# Substitutions in a minibinder against the biphenyl dioxygenase ferredoxin

The target is the ferredoxin subunit of a bacterial biphenyl dioxygenase system.

Target sequence: MKFTRVCDRRDVPEGEALKVESGGTSVAIFNVDGELFATQDRCTHGDWSLSDGGYLEGDVVECSLHMGKFCVRTGKVKSPPPCEALKIFPIRIEDNDVLVDFEAGYLAP

Starting binder: ESLEERHYRFLGIKKELLALIDEGRYREVERILERVLRENASEEFVREVMREFREAMGFRARARKVVKGAFHGLYRMAYLRSLQ

The two are predicted to dock like this:
Amino acid sequence: MKFTRVCDRRDVPEGEALKVESGGTSVAIFNVDGELFATQDRCTHGDWSLSDGGYLEGDVVECSLHMGKFCVRTGKVKSPPPCEALKIFPIRIEDNDVLVDFEAGYLAP
Amino acid sequence: ESLEERHYRFLGIKKELLALIDEGRYREVERILERVLRENASEEFVREVMREFREAMGFRARARKVVKGAFHGLYRMAYLRSLQ
């Protein structure tokens, strides 16, 4: 695996989201009850940033362009109109460093 | 103005207001937020959001949540109108 340090864990407070980028790949990091999850940043139904333009409530992010909903834990679609899941990314915390493997995006089983 | 152009414009304003909250400039956020909402939403929506924001002044996380929710409400209203 190829983990890259992307931010301090304190840069993503509970209930917040942060966009991180490496090598042309954009990932959204969400903090849900103190736990961090990483998905592709772009909504699958339209060209819209989930970290900047989404609305996170609990573990569900709603894309504000067409009101599609996704689970940030799994990337799975929670409500239409999107029909494709978000890729999720391996993420871990070492001390206060948040690390993401930008090359290992995958669709949850 | 298209739905997408409006959404990008609102996103820009939201990000500015969140930055002002992070700087502790709550009075400036209050003035700008109320103006934007009065131009784009019903009086009832404005009253509800502004009440919540005034209760959240001085509490960074609460104030940010109110602003994010307000703009999400504006996005939703614009989207629903576009379905007509």

All structures and outcomes here are computed, so every statement about binding is a prediction, not a measurement.

## Y8V+L11Y+K68N+Y79R

On binder helix 1, Y8 rests against target W48, and L11 against target D52. On helix 4, K68 engages target G15, E16 and Y55, while Y79 covers target H66 and M67. With all four replaced, the candidate ranks far below the start. It has no reliable bound position, and no single substitution can be blamed.

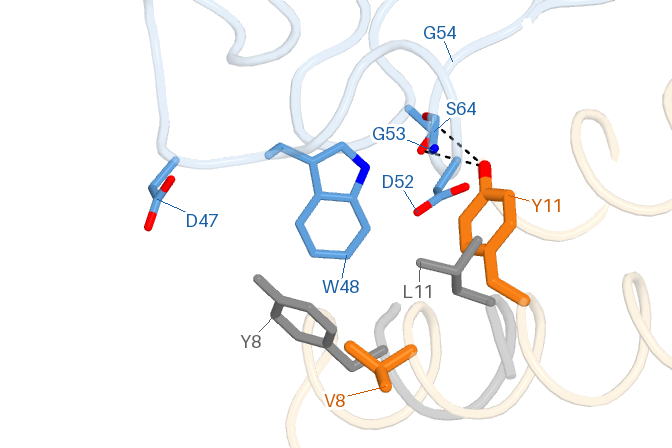
L11Y+Y8V near target W48 and D52, with old side chains gray, new ones orange and target residues blue. These views use one predicted model apiece and draw its polar contacts as dashes; only those that persist from model to model count as bonds in the text.

## R64Y

Binder R64, on helix 4, forms a salt bridge with target E16. With tyrosine there, computed binding goes down. The ring only grazes E16, and binder K68 loses its hydrogen bond to the target's G15 backbone. Loss of the charge pair is the likely cause.

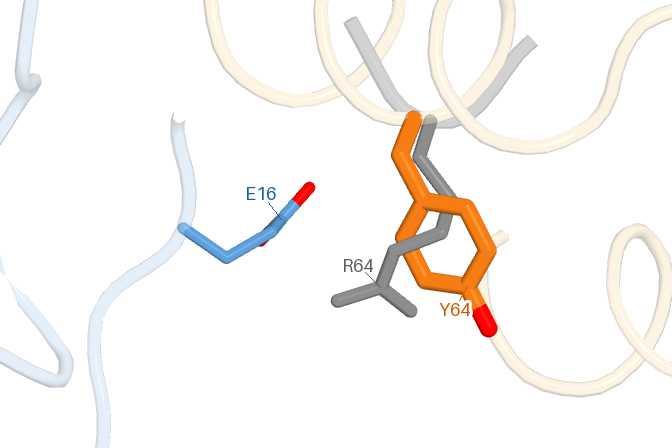
R64Y beside target E16.

## Y8I+R60K+H72F+Y79I

Binder H72, on helix 4, sits among target Y55, E62, S64 and M67 and hydrogen-bonds to E62. Y8 meets target W48, Y79 meets target H66 and M67, and R60 has no lasting partner. The modelled interaction gets weaker, and the binder's placement is uncertain. Phenylalanine cannot reproduce histidine's hydrogen bond, one of several possible costs.

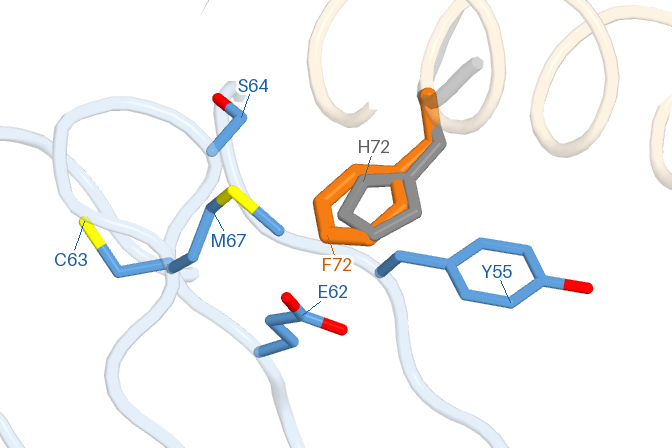
H72F among target Y55, E62, S64 and M67.

## R64N

Asparagine now replaces the binder arginine that pairs with target E16. This candidate ranks far lower and yields no dependable complex. Both neutral replacements fare worse than arginine, suggesting that the position needs a positive charge with enough reach to meet the carboxylate.

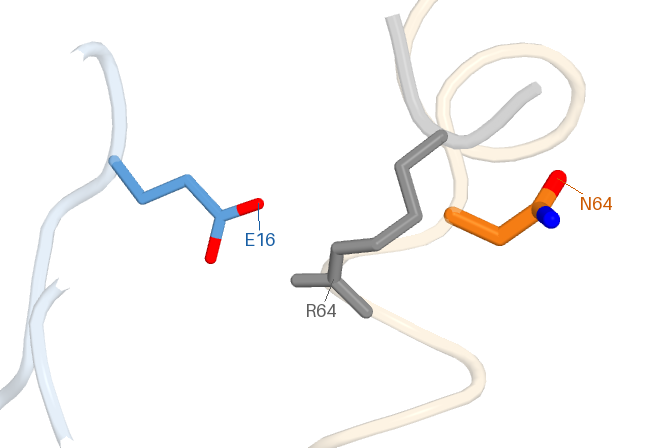
R64N beside target E16.

## L11Y

Binder L11, which lies against target D52, changes alone. Computed binding drops. Tyrosine still touches D52, but the salt bridge from binder K15 to that aspartate disappears, so the larger ring may disturb the charge pair one helical turn away.

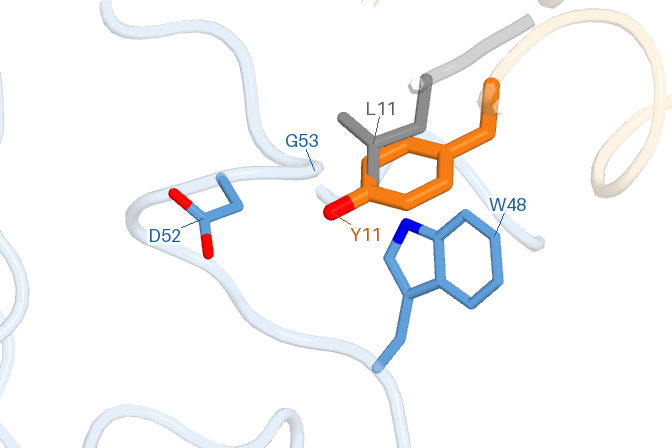
L11Y near target W48, D52 and G53.

## Y75H

On helix 4, binder Y75 leans on target S64. Histidine in its place makes the modelled interaction much stronger. H75 touches target W48 as well as S64, binder L11 also reaches W48, and binder H72 gains a hydrogen bond to S64. The smaller polar ring plausibly lets both helices settle more snugly. This becomes the best design so far, and Y75H is carried forward.

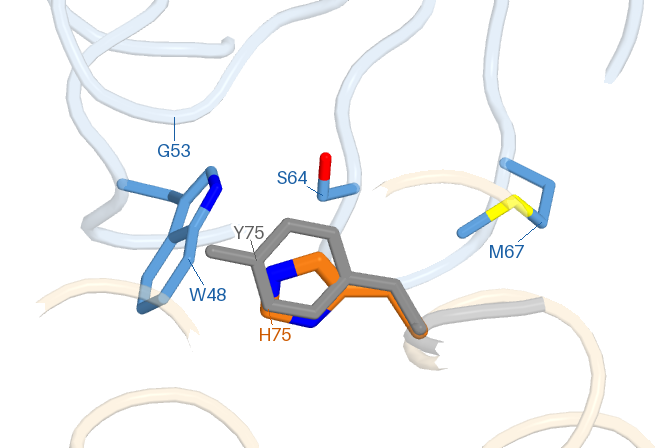
Y75H near target W48 and S64.

## K68N+Y79T

Binder K68 pairs with target E16 and lies along target Y55, while Y79 covers target H66 and M67. The candidate ranks far below the best design so far. N68 loses the salt bridge and only brushes Y55. T79 keeps its neighbors and adds a hydrogen bond to the target's L65 backbone, which apparently cannot make up for the missing charge, the missing ring, or both.

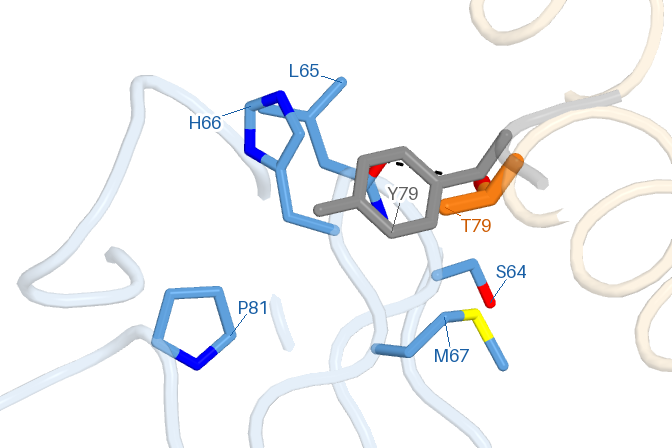
Y79T near target L65, H66 and M67.

## Y8F+L11V+K14R+R76K

Binder Y8 touches target W48, L11 touches target W48 and D52, and K14 hydrogen-bonds to the D52 backbone. On helix 4, R76 forms a salt bridge with target E62 and contacts target M67. Computed binding falls steeply.

Each replacement keeps those partners, and R14 adds a bond to the target's G54 backbone. Elsewhere, however, binder H72 loses its bond to target S64 and its contact with target M67, and binder H75 leaves W48. Conservative substitutions, taken together, seem able to unsettle other parts of the interface.

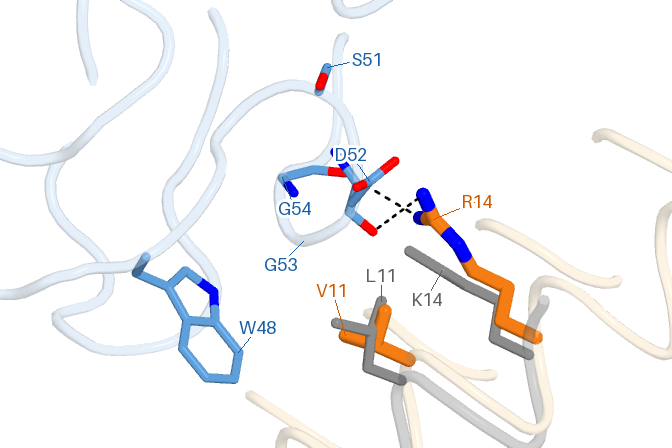
K14R+L11V near target W48, D52 and G54.

## Y79T

Here the only substitution is at binder Y79, the ring over target H66 and M67. The modelled interaction becomes much weaker, with no trustworthy bound arrangement. Threonine is therefore costly even without K68N, probably because it is too short to cover this patch well.

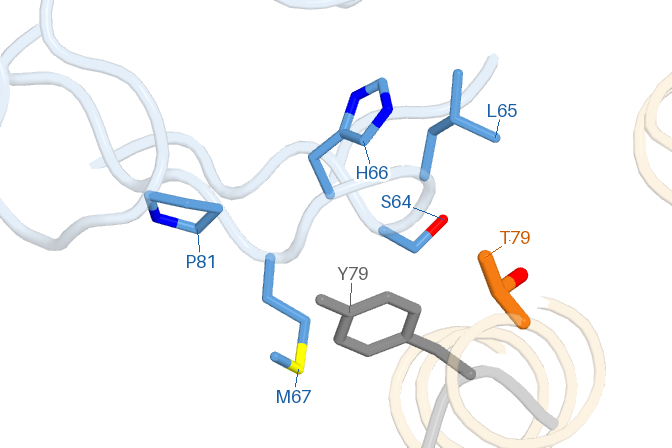
Y79T near target H66, M67 and P81.

## K15Y+H75M

Binder K15 makes a salt bridge with target D52, and H75 nestles against target W48 and S64. Replacing both sends the candidate far down the ranking and leaves its docking unresolved. Removing either the charge or the compact polar ring could be responsible.

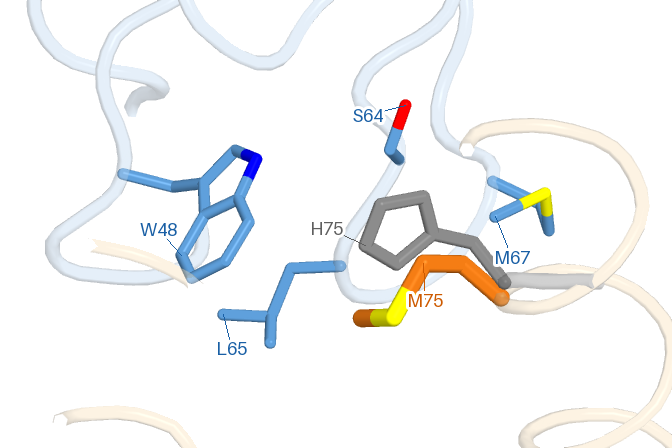
H75M near target W48 and S64.

## Y8F+K65R+K68R+H72S

Binder Y8 contacts target W48. On helix 4, K65 skims target Y55, K68 engages target E16 and Y55, and H72 hydrogen-bonds to target E62 and S64 while touching Y55 and M67. Computed binding goes down sharply, and the new contacts cannot be assigned reliably. Shrinking the well-connected histidine is a plausible cause, but it is not tested alone.

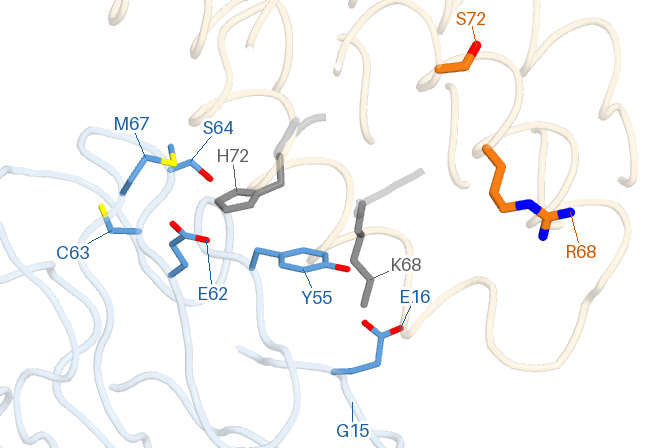
H72S+K68R laid onto the earlier design's pose, near target E16, Y55, E62 and S64.

## Y79L

Leucine takes the place of binder Y79 against target H66 and M67. The candidate ranks lower, though both contacts persist. The penalty is milder than with threonine, suggesting that hydrophobic bulk partly stands in for a broad aromatic face.

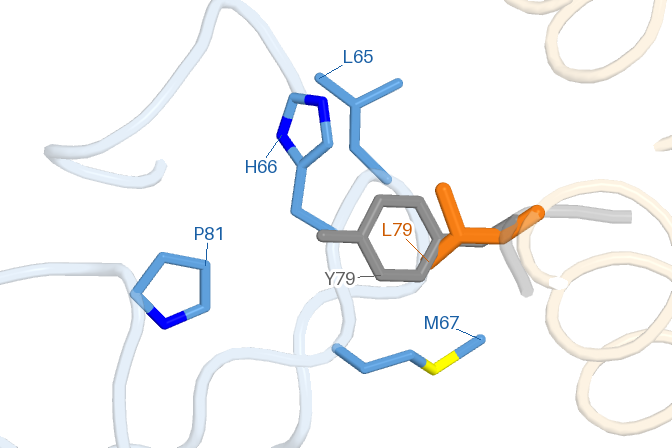
Y79L near target H66 and M67.

## K14L+G69A+R76K+Y79R

Binder K14 bonds to the target's D52 backbone, and G69, on helix 4, scarcely reaches target Y55. R76 engages target E62 and M67, and Y79 covers target H66 and M67. The modelled interaction weakens greatly, and no convincing complex emerges. Losing Y79 probably contributes, given the single substitutions there, but the others may too.

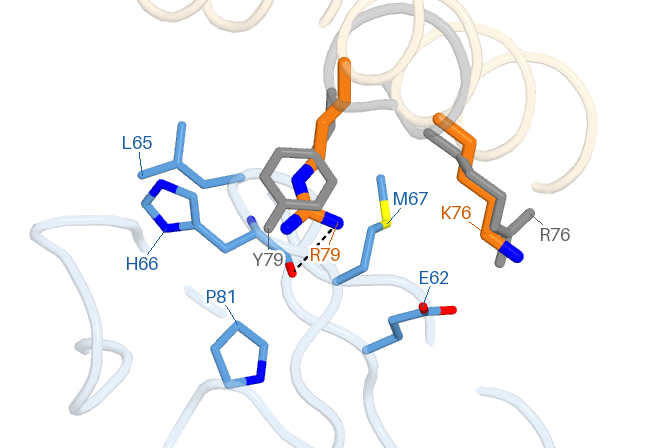
Y79R+R76K near target E62, H66 and M67.

## E16R+L17V+F53Y+G69A

The binder's own E16 and L17 on helix 1, and F53 on helix 3, make no persistent target contact, while G69 just grazes target Y55. Computed binding goes up. A69 now rests against Y55, and the other three still have no regular partner. Its methyl group may fill a small gap beside the ring, though indirect effects of the others cannot be excluded. All four substitutions join the best design so far.

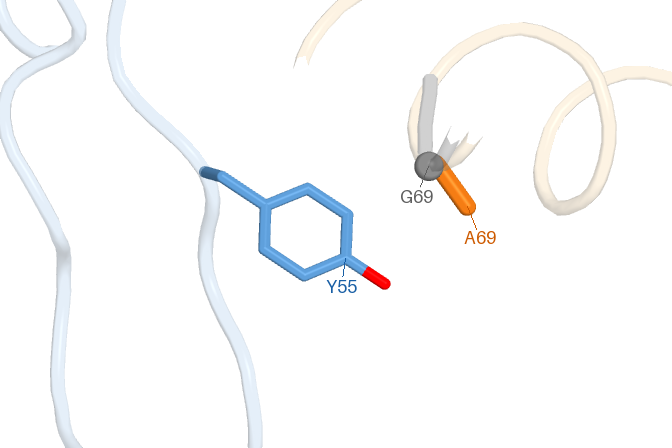
G69A beside target Y55.

## H7Y+R16E+K68R+H75Y

Binder H7, on helix 1, touches target W48 and L65 and bonds to the L65 backbone. K68 engages target G15, E16 and Y55, H75 meets target W48 and S64, and R16 has no stable contact. This candidate, which restores two starting residues, ranks far lower.

Y7 trades L65 for target G53, R68 touches target E16 without a salt bridge, and binder L11 loses W48. Y75 adds a contact with L65, yet it reverses a substitution that helped greatly on its own, so it probably shares the blame.

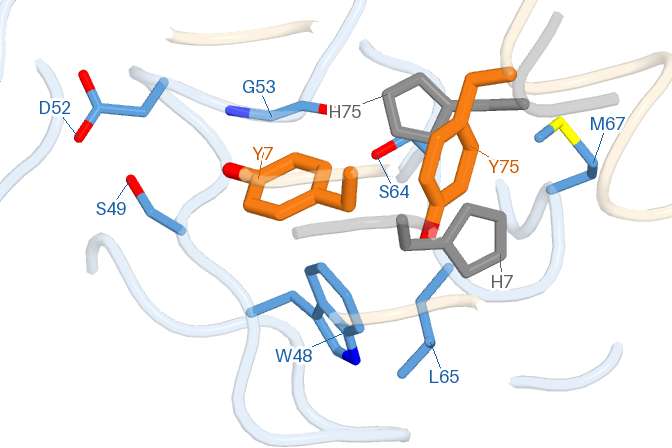
H7Y+H75Y near target W48, G53, S64 and L65.

## H7Q+Y8R

Binder H7 and Y8 both lie against target W48, and H7 also touches target L65 and bonds to its backbone. With the pair replaced, the modelled interaction gets stronger, and both substitutions are kept.

Q7 retains those contacts and also bonds to the target's S64 backbone, while R8 stays against W48. Binder E4, L11 and K15 gain close contacts with target L65, G53 and D52, respectively, although binder H75 loses W48. A flexible amide may suit the loop backbone better than a rigid ring, but its effect cannot be separated from the arginine's.

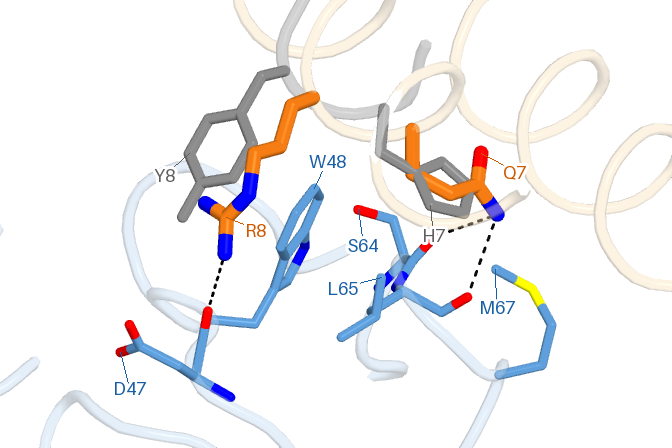
H7Q+Y8R near target W48, S64 and L65.

## The final design and what the target favors

The best design overall carries H7Q+Y8R+E16R+L17V+F53Y+G69A+Y75H. It ranks far above the start, and its interface is predicted with confidence.

Final binder: ESLEERQRRFLGIKKRVLALIDEGRYREVERILERVLRENASEEFVREVMREYREAMGFRARARKVVKAAFHGLHRMAYLRSLQ

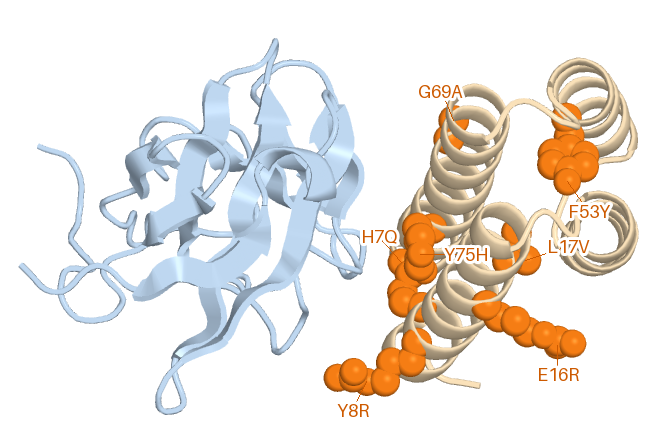
The final complex, with the target pale blue, the binder pale orange and side chains that differ from the start as orange spheres.

The predictions favor a binder whose helices 1 and 4 meet the target's acidic residues with long, positive side chains: K15 for target D52, R64 and K68 for target E16, and R76 for target E62. Only R64 is tested alone, and both neutral replacements lower computed binding.

On helix 4, the preferred ring size depends on position. Compact histidine at 75, beside target S64, gives the clearest gain, whereas 79 favors tyrosine over leucine or threonine against target H66 and M67. Binder H72 supplies a hydrogen bond to target E62, and A69 a small nonpolar contact with target Y55, though both are judged only from combined substitutions.

On helix 1, the favored pattern is leucine at 11 against target W48 and D52, glutamine at 7 bonding to the target's S64 and L65 backbone, and arginine at 8 alongside W48. The predictions argue against tyrosine at 11 or 75, a smaller side chain at 79, and loss of the charge at 64.